The target is CsgE, a curli production assembly/transport protein from Salinibacter ruber.

Target sequence: MKKGISVAGLIIDRTHSVIGRDFQDAFNDHWTEPEGVSSFTIRIDEQPLPQFGSKIQVSVEGTTLFQAQLRPEYQRIRKAARQAAARTRYYLQEFYEPREVY

Starting nanobody, numbered sequentially: DVQLVESGGGVVQPGGSLRLSCVASGYSIKKLDMGWYRQAPGKEREKVAHITSGSRQTYADSAKGRFTISRDESKNTVYLQMNSLRPEDTAAYYCRAFRIETFRSYWGQGTLVTVSS

Modelled complex:
Amino acid sequence: MKKGISVAGLIIDRTHSVIGRDFQDAFNDHWTEPEGVSSFTIRIDEQPLPQFGSKIQVSVEGTTLFQAQLRPEYQRIRKAARQAAARTRYYLQEFYEPREVY
Amino acid sequence: DVQLVESGGGVVQPGGSLRLSCVASGYSIKKLDMGWYRQAPGKEREKVAHITSGSRQTYADSAKGRFTISRDESKNTVYLQMNSLRPEDTAAYYCRAFRIETFRSYWGQGTLVTVSS
């Protein structure tokens, strides 16, 4: 059995719009592992907003770290994803405590 | 906006104890990540202890076993109980609150702790 790796998985709900996919790809491109932090899970959720694009939300174990209303405008999606990645890394580094296993 | 006021600092002999208090106003500490930091003369500010909104506690290595962070939600106050104090604990101690909805930190004005031999 392989030793657990502390890198979090990214989970997007069942919404598969261009906005959500582009956001996730850009988030991953900008993601840097926080030092000395393990056992975290980052969740990226998308809620469609008819006529207004999508609401994107990034959270760690129920704590929302970033949210934005985005249209399918690639450069704006990438900028939002960079900010989300930076906020998420900062939060994990400064405030996150892994869930206690026992 | 969140305002933080620290108190409880003072002069104490090595081996002594102090309890610092940080009273928050403008927002409930139930929804804040809170911490204590310190800055000795000529040194950078460093983390001492944190307590999350979920009441999980963490400590810097220099504080483990000697300091305890706690909170009293009814008084909207966070405490740092400091025991077995050493001269190297001499510093200005600052309370920090972090409000996730705005991604903003708030700092108190600090309280001075002097441990003199």

All structures and binding outcomes here come from computation, and none has been checked by experiment.

The first mutant puts leucine in place of Phe98 and valine in place of Ser105, both in the nanobody's CDR3. The starting design has no reliable pose, so neither old residue has known partners. The pair is predicted to impair binding. The mutant doesn't dock convincingly either, leaving no contacts to explain why.

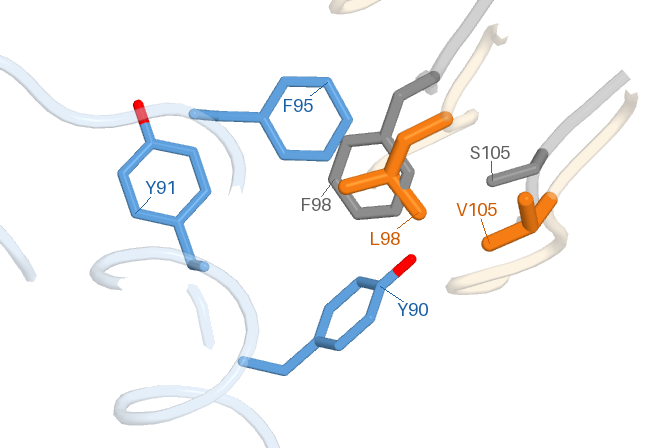
Leu98 and Val105 with target Tyr90, Tyr91 and Phe95; close-ups show old side chains in gray, new ones in orange and target residues in blue. Each close-up shows one of several predicted models, with close polar atoms joined by dashes; the text follows the consensus of the predictions, so the two can differ.

Again from the start, CDR3 takes proline in place of Arg96 and tyrosine in place of Phe103. The modelled interaction gets weaker. The pose stays uncertain, and the two replacements can't be judged separately.

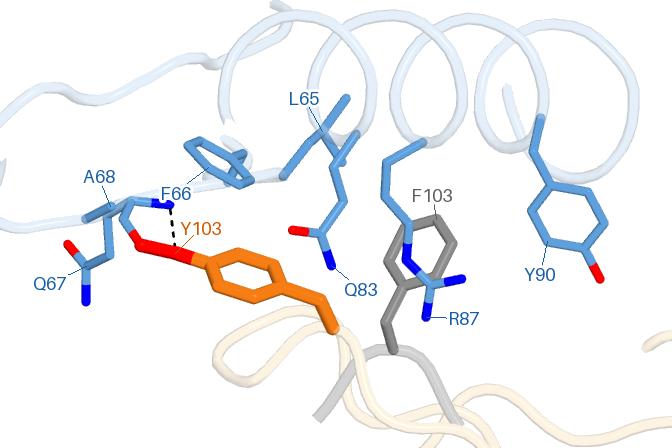
Tyrosine in place of Phe103, with target Leu65, Arg87 and Tyr90.

Aspartate in place of Ile100 swaps a hydrophobic CDR3 side chain for a charged one. Predicted affinity decreases. Without a dependable pose, the cause is unclear.

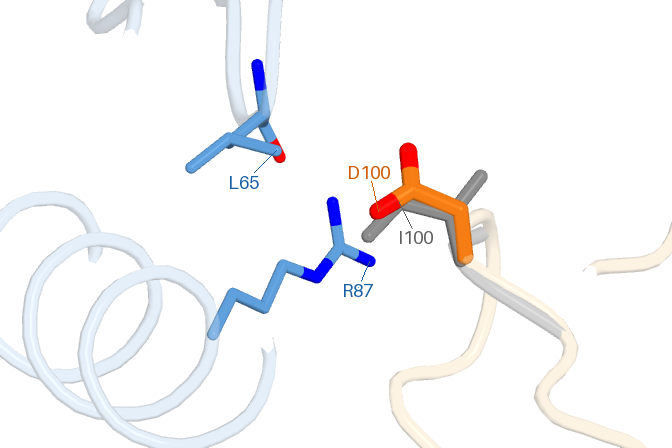
Aspartate in place of Ile100, with target Leu65 and Arg87 and the old binder laid onto the new pose.

Asparagine in place of Thr58, in CDR2, comes together with tyrosine in place of Phe103. This is predicted to be harmful, again with no trustworthy contacts before or after.

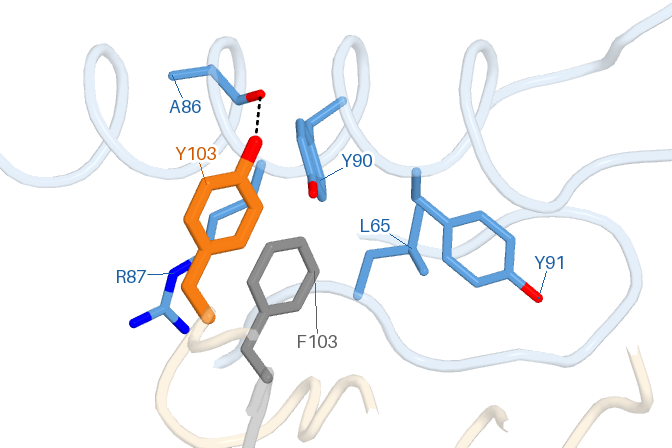
Tyrosine in place of Phe103, with target Leu65, Arg87, Tyr90 and Tyr91.

Tyrosine in place of Thr52 enlarges a CDR2 side chain, while alanine in place of Arg96 removes a CDR3 charge. Modelled binding weakens relative to the start, and the docking is still too uncertain to interpret.

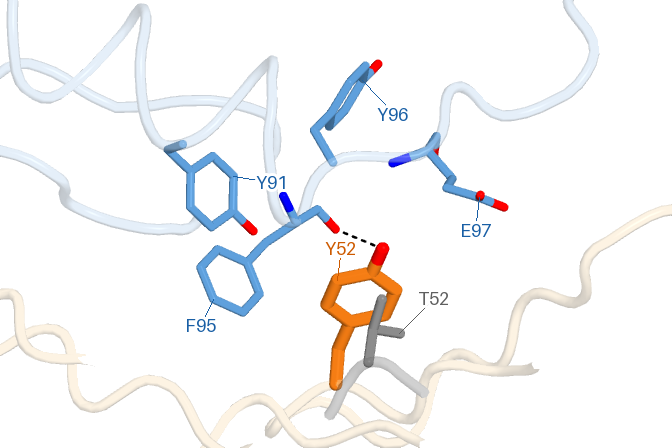
Tyrosine in place of Thr52, with target Tyr91, Phe95, Tyr96 and Glu97.

Next is proline in place of Ile100, which has no assignable contacts. It is predicted to improve binding, and this mutant becomes the current lead. A credible pose appears, with Pro100 against target Thr63. Proline restricts the backbone, so it may hold CDR3 in a shape that suits the target.

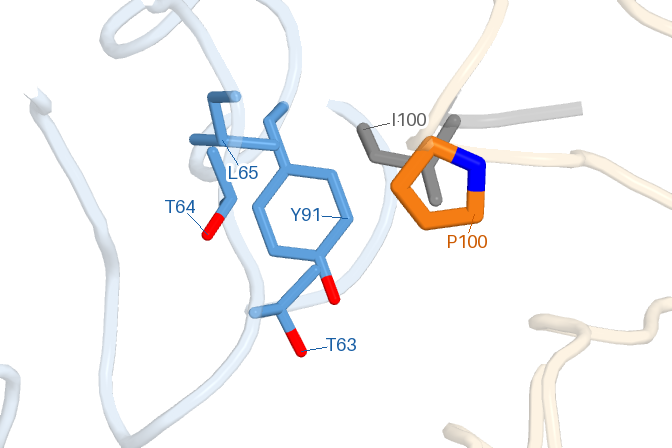
Proline in place of Ile100, with target Thr63, Thr64, Leu65 and Tyr91.

On that lead, CDR2 takes methionine in place of His50 and valine in place of Arg56. His50 hydrogen-bonds to the backbone of target Glu94 and rests on Phe95, while Arg56 lies against target Tyr96, near the like-charged Arg99. Predicted affinity decreases sharply, and the pose is no longer reliable. Any relief of charge repulsion seems outweighed by lost polar and packing contacts, though either replacement could be responsible.

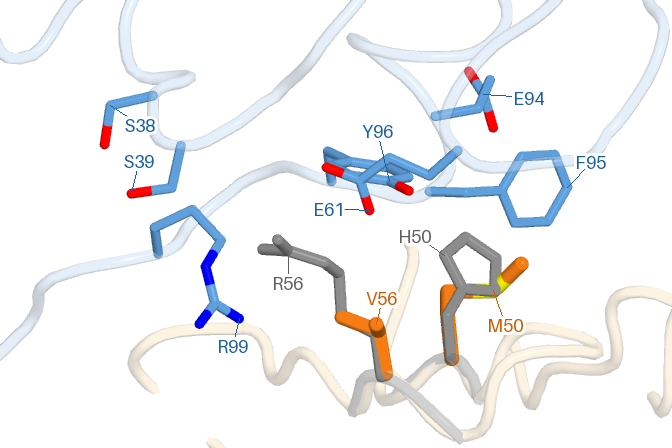
Met50 and Val56 laid onto the earlier pose, with target Glu61, Glu94, Phe95, Tyr96 and Arg99.

Tyrosine in place of Arg56 alters only the residue beside target Tyr96 and Arg99. The modelled interaction gets much weaker, with no settled pose. Arginine's flexible reach or its charge apparently matters here, perhaps because target Glu61 is also nearby.

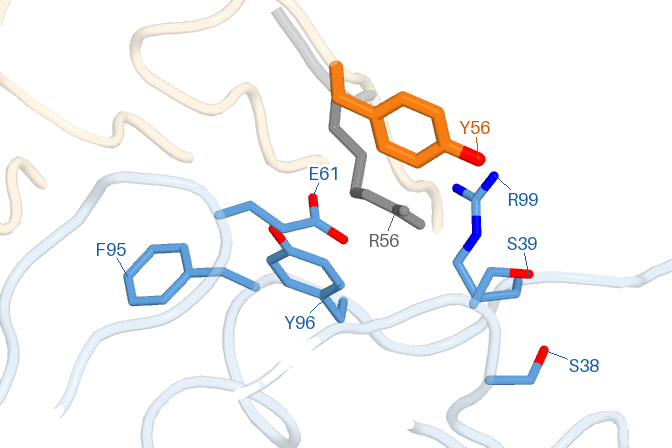
Tyr56 laid onto the earlier pose, with target Glu61, Tyr96 and Arg99.

Another mutant has arginine in place of both Pro100, which touches target Thr63, and Phe103, which sits against target Arg87 and Tyr90. It is predicted to impair binding severely, and the docking becomes uncertain. Plausible causes include a looser loop and added positive charge near the target's Arg87.

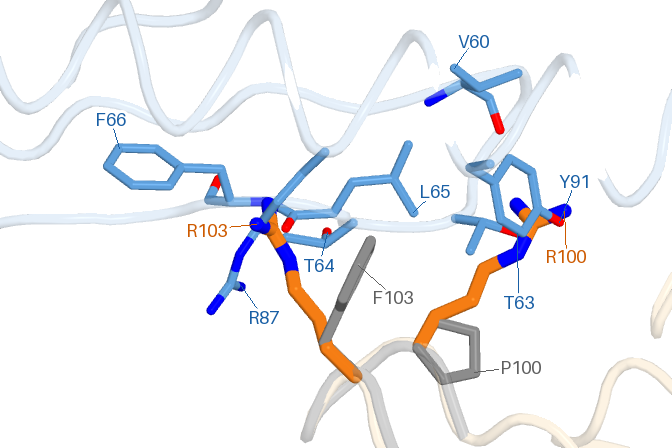
Arg100 and Arg103 laid onto the earlier pose, with target Thr63, Leu65 and Arg87.

Tyrosine in place of Phe103, now alone, adds just a hydroxyl to the ring that meets target Arg87 and Tyr90. Predicted affinity falls steeply. No convincing pose survives, which suggests the site has no room or no partner for that polar group.

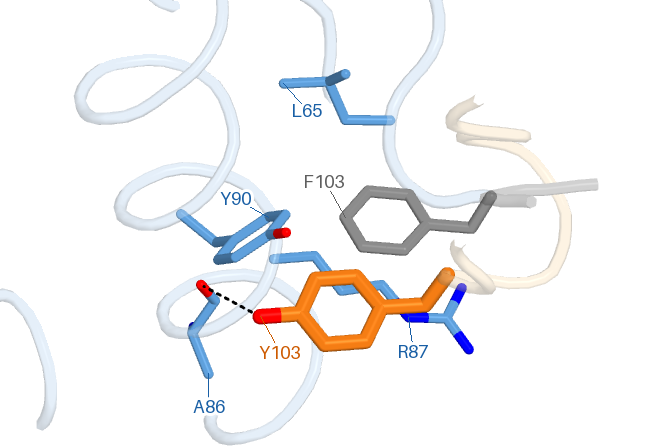
Tyrosine in place of Phe103, with target Leu65, Ala86, Arg87 and Tyr90.

Asparagine in place of Thr58 also gets its own mutant. The threonine only grazes target Phe95 and Glu97. The replacement is predicted to be harmless but brings no gain, so it isn't kept. Asn58 brushes target Tyr96 and Glu97 just as lightly, probably leaving little to win or lose.

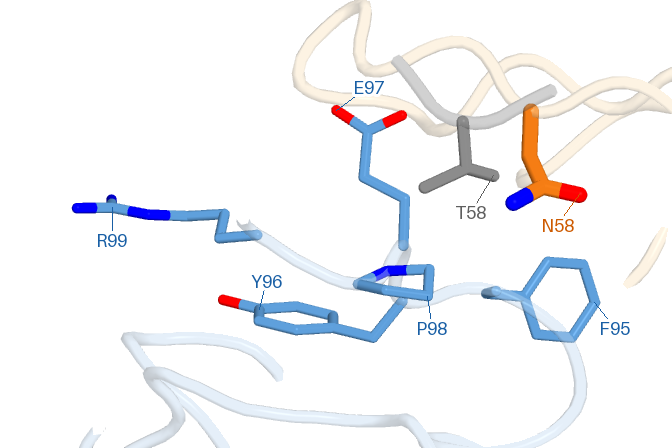
Asparagine in place of Thr58, with target Phe95, Tyr96 and Glu97.

Isoleucine in place of Ser53 is paired with leucine in place of Glu101. Ser53, in CDR2, just reaches target Thr63, and Glu101, in CDR3, has no consistent partner. The modelled interaction gets stronger, and both replacements join the current lead. Ile53 still makes only glancing contact, but Leu101 settles against target Thr64 and Gln67. That new packing on the target's strand is the likelier cause, although neither replacement is tested alone.

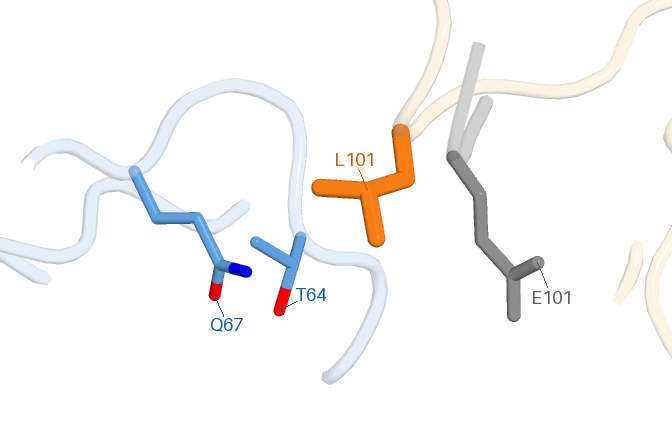
Leucine in place of Glu101, with target Thr64 and Gln67.

Then come lysine in place of Arg96 and phenylalanine in place of Leu101. Arg96 hydrogen-bonds to target Tyr90 and forms a salt bridge with Glu94, while Leu101 covers target Thr64 and Gln67. The combination is predicted to be very harmful, and no reliable pose remains. Lysine may not reproduce arginine's hydrogen-bonding geometry, or the new ring may be too bulky.

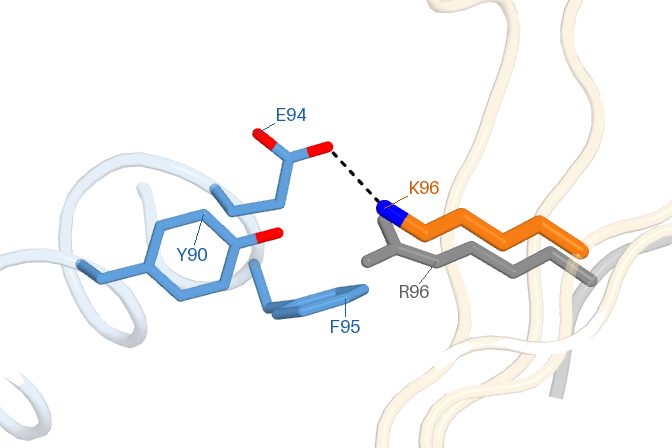
Lysine in place of Arg96, with target Tyr90, Glu94 and Phe95.

Leucine in place of Phe103 puts an aliphatic side chain where the ring meets target Arg87 and Tyr90. Predicted affinity decreases. Leu103 keeps both partners, and the nanobody's Ile53 and Leu101 gain packing on target Thr63 and Leu65, respectively. However, its Tyr37 and His50 lose their hydrogen bonds to target Glu94. Given the tyrosine result too, a flat, nonpolar ring seems to seat the nanobody best.

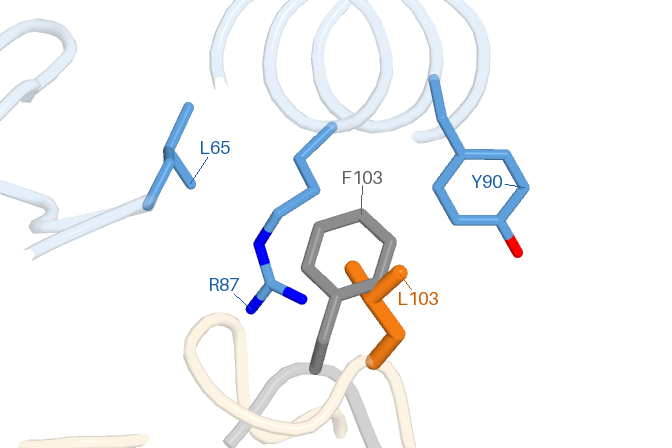
Leucine in place of Phe103, with target Leu65, Arg87 and Tyr90.

In CDR1, valine in place of Asp33 removes a carboxylate that hydrogen-bonds to target Tyr91 and lies against both that ring and Phe95. This is predicted to be helpful and is carried forward. Val33 keeps only the Phe95 contact. The nanobody's His50 lets go of target Glu94, while its Lys47 trades a salt bridge with target Glu97 for packing on Glu94 and a hydrogen bond to the Gln93 backbone. Burying a charge among aromatic rings probably costs more than its hydrogen bond repays.

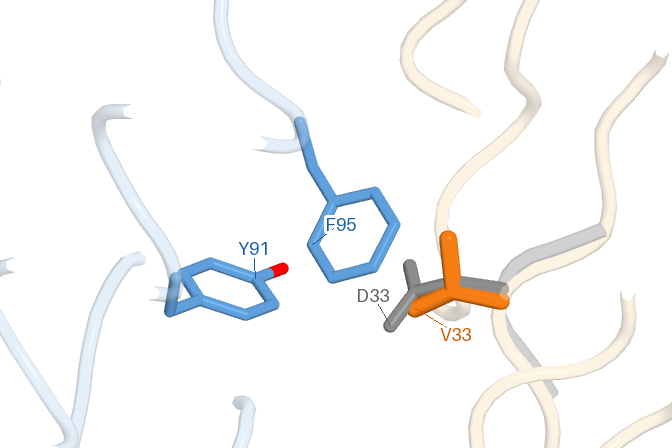
Valine in place of Asp33, with target Tyr91 and Phe95.

Threonine in place of Ser28 accompanies leucine in place of Thr52. Ser28, in CDR1, makes no lasting contact, and Thr52 only skims target Tyr91. Predicted affinity increases, making this the current lead. Thr28 stays clear of the target, whereas Leu52 reaches target Tyr96. The extra hydrophobic contact is the probable reason, though the pair isn't separated.

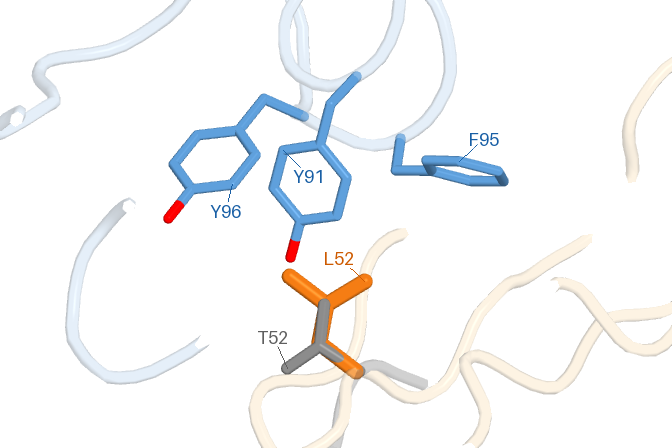
Leucine in place of Thr52, with target Tyr91, Phe95 and Tyr96.

Phenylalanine in place of Pro100 exchanges the small ring on target Thr63 for a large aromatic one. The modelled interaction gets far weaker. Phe100 does reach target Leu65, Tyr91 and Phe95, and its backbone hydrogen-bonds to Arg87. But the nanobody's Tyr37 loses its bond to target Glu94, and its Leu101 leaves target Gln67. Proline's effect on loop shape seems worth more than the added contacts.

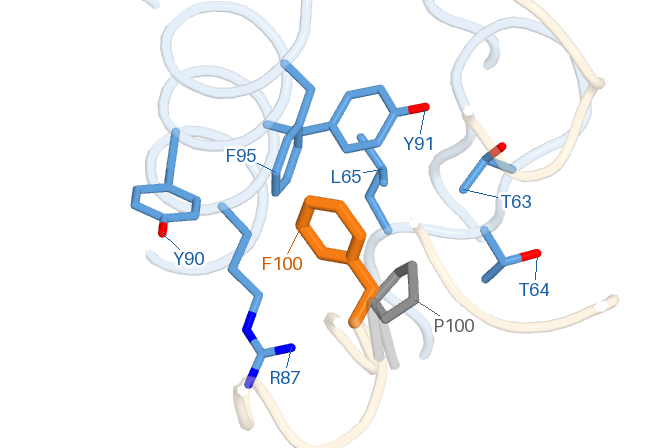
Phenylalanine in place of Pro100, with target Thr63, Leu65, Arg87, Tyr91 and Phe95.

Leucine in place of Ile53 reshapes a side chain that scarcely meets target Thr63. Predicted binding is essentially unchanged, and isoleucine stays. Leu53 sits more firmly on Thr63, but that contact appears to count for little.

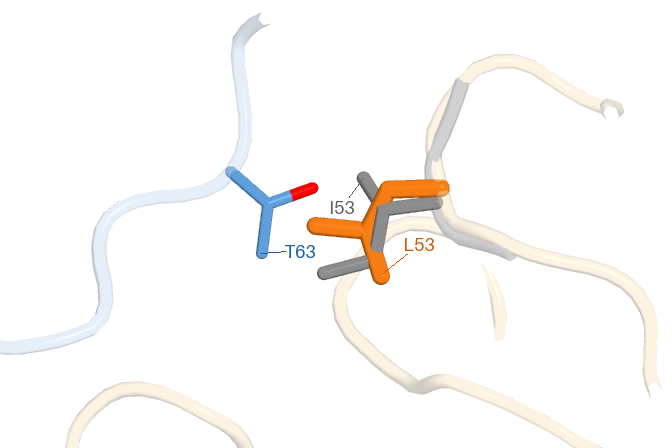
Leucine in place of Ile53, with target Thr63.

Phenylalanine in place of Leu52 enlarges the residue resting on target Tyr96. It is predicted to impair binding. Phe52 touches target Tyr91, Phe95 and Tyr96, and the nanobody's Phe98 gains contact with Tyr91. Yet the nanobody's Tyr37 loses its hydrogen bond to target Glu94, and its Lys47 loses a salt bridge to the same residue. The bulkier ring may shift the nanobody away from that glutamate.

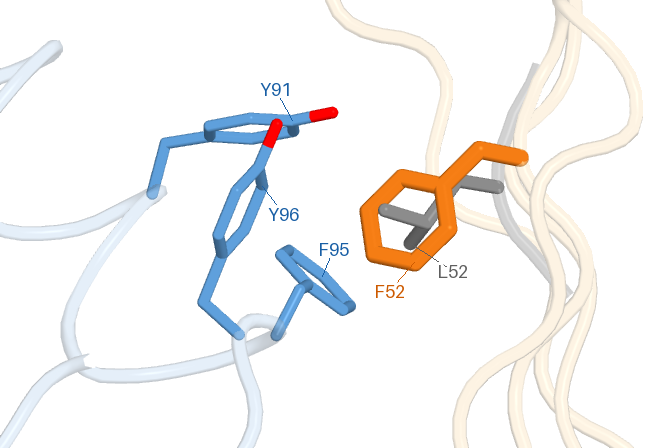
Phenylalanine in place of Leu52, with target Tyr91, Phe95 and Tyr96.

The best design overall therefore carries Thr28, Val33, Leu52, Ile53, Pro100 and Leu101. It has a well-defined modelled interface and is predicted to bind far better than the start.

Its sequence: DVQLVESGGGVVQPGGSLRLSCVASGYTIKKLVMGWYRQAPGKEREKVAHILIGSRQTYADSAKGRFTISRDESKNTVYLQMNSLRPEDTAAYYCRAFRPLTFRSYWGQGTLVTVSS

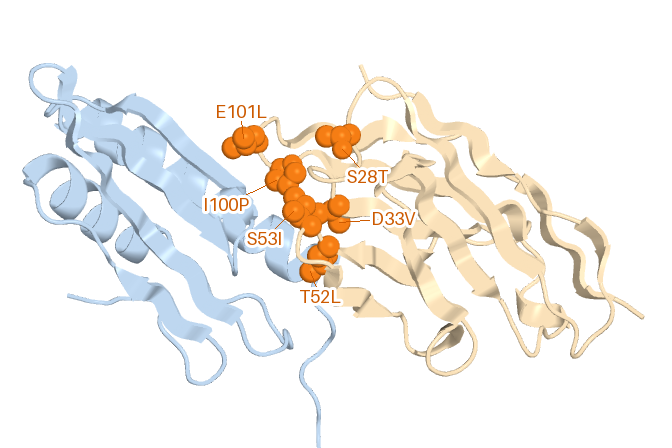
The whole final complex, with the target pale blue, the nanobody pale orange and side chains that differ from the start as orange spheres.

The predictions favor a binder that covers the target's aromatic helical face and surrounds its Glu94 with polar partners. Here the nanobody's Tyr37 hydrogen-bonds to that glutamate while its Lys47 and Arg96 form salt bridges, and Arg96 also bonds to target Tyr90. Target Phe95 is covered by the nanobody's Val33, His50, Arg96 and Phe98. Target Tyr96 meets the nanobody's Leu52 and Arg56, and that arginine also pairs with target Glu61. The nanobody's Thr58 and Tyr59 add hydrogen bonds to target Phe95 and Glu97, respectively.

In CDR3, the models prefer proline at 100 against target Thr63, leucine at 101 against Thr64 and Gln67, and phenylalanine at 103 against Arg87 and Tyr90. Nanobody positions 53 and 58 tolerate the conservative replacements tried. The predictions disfavor aspartate at 33, giving up arginine at 56, a hydroxyl on the ring at 103, and aromatic bulk at 52 or 100, where extra packing comes at the expense of bonds to target Glu94.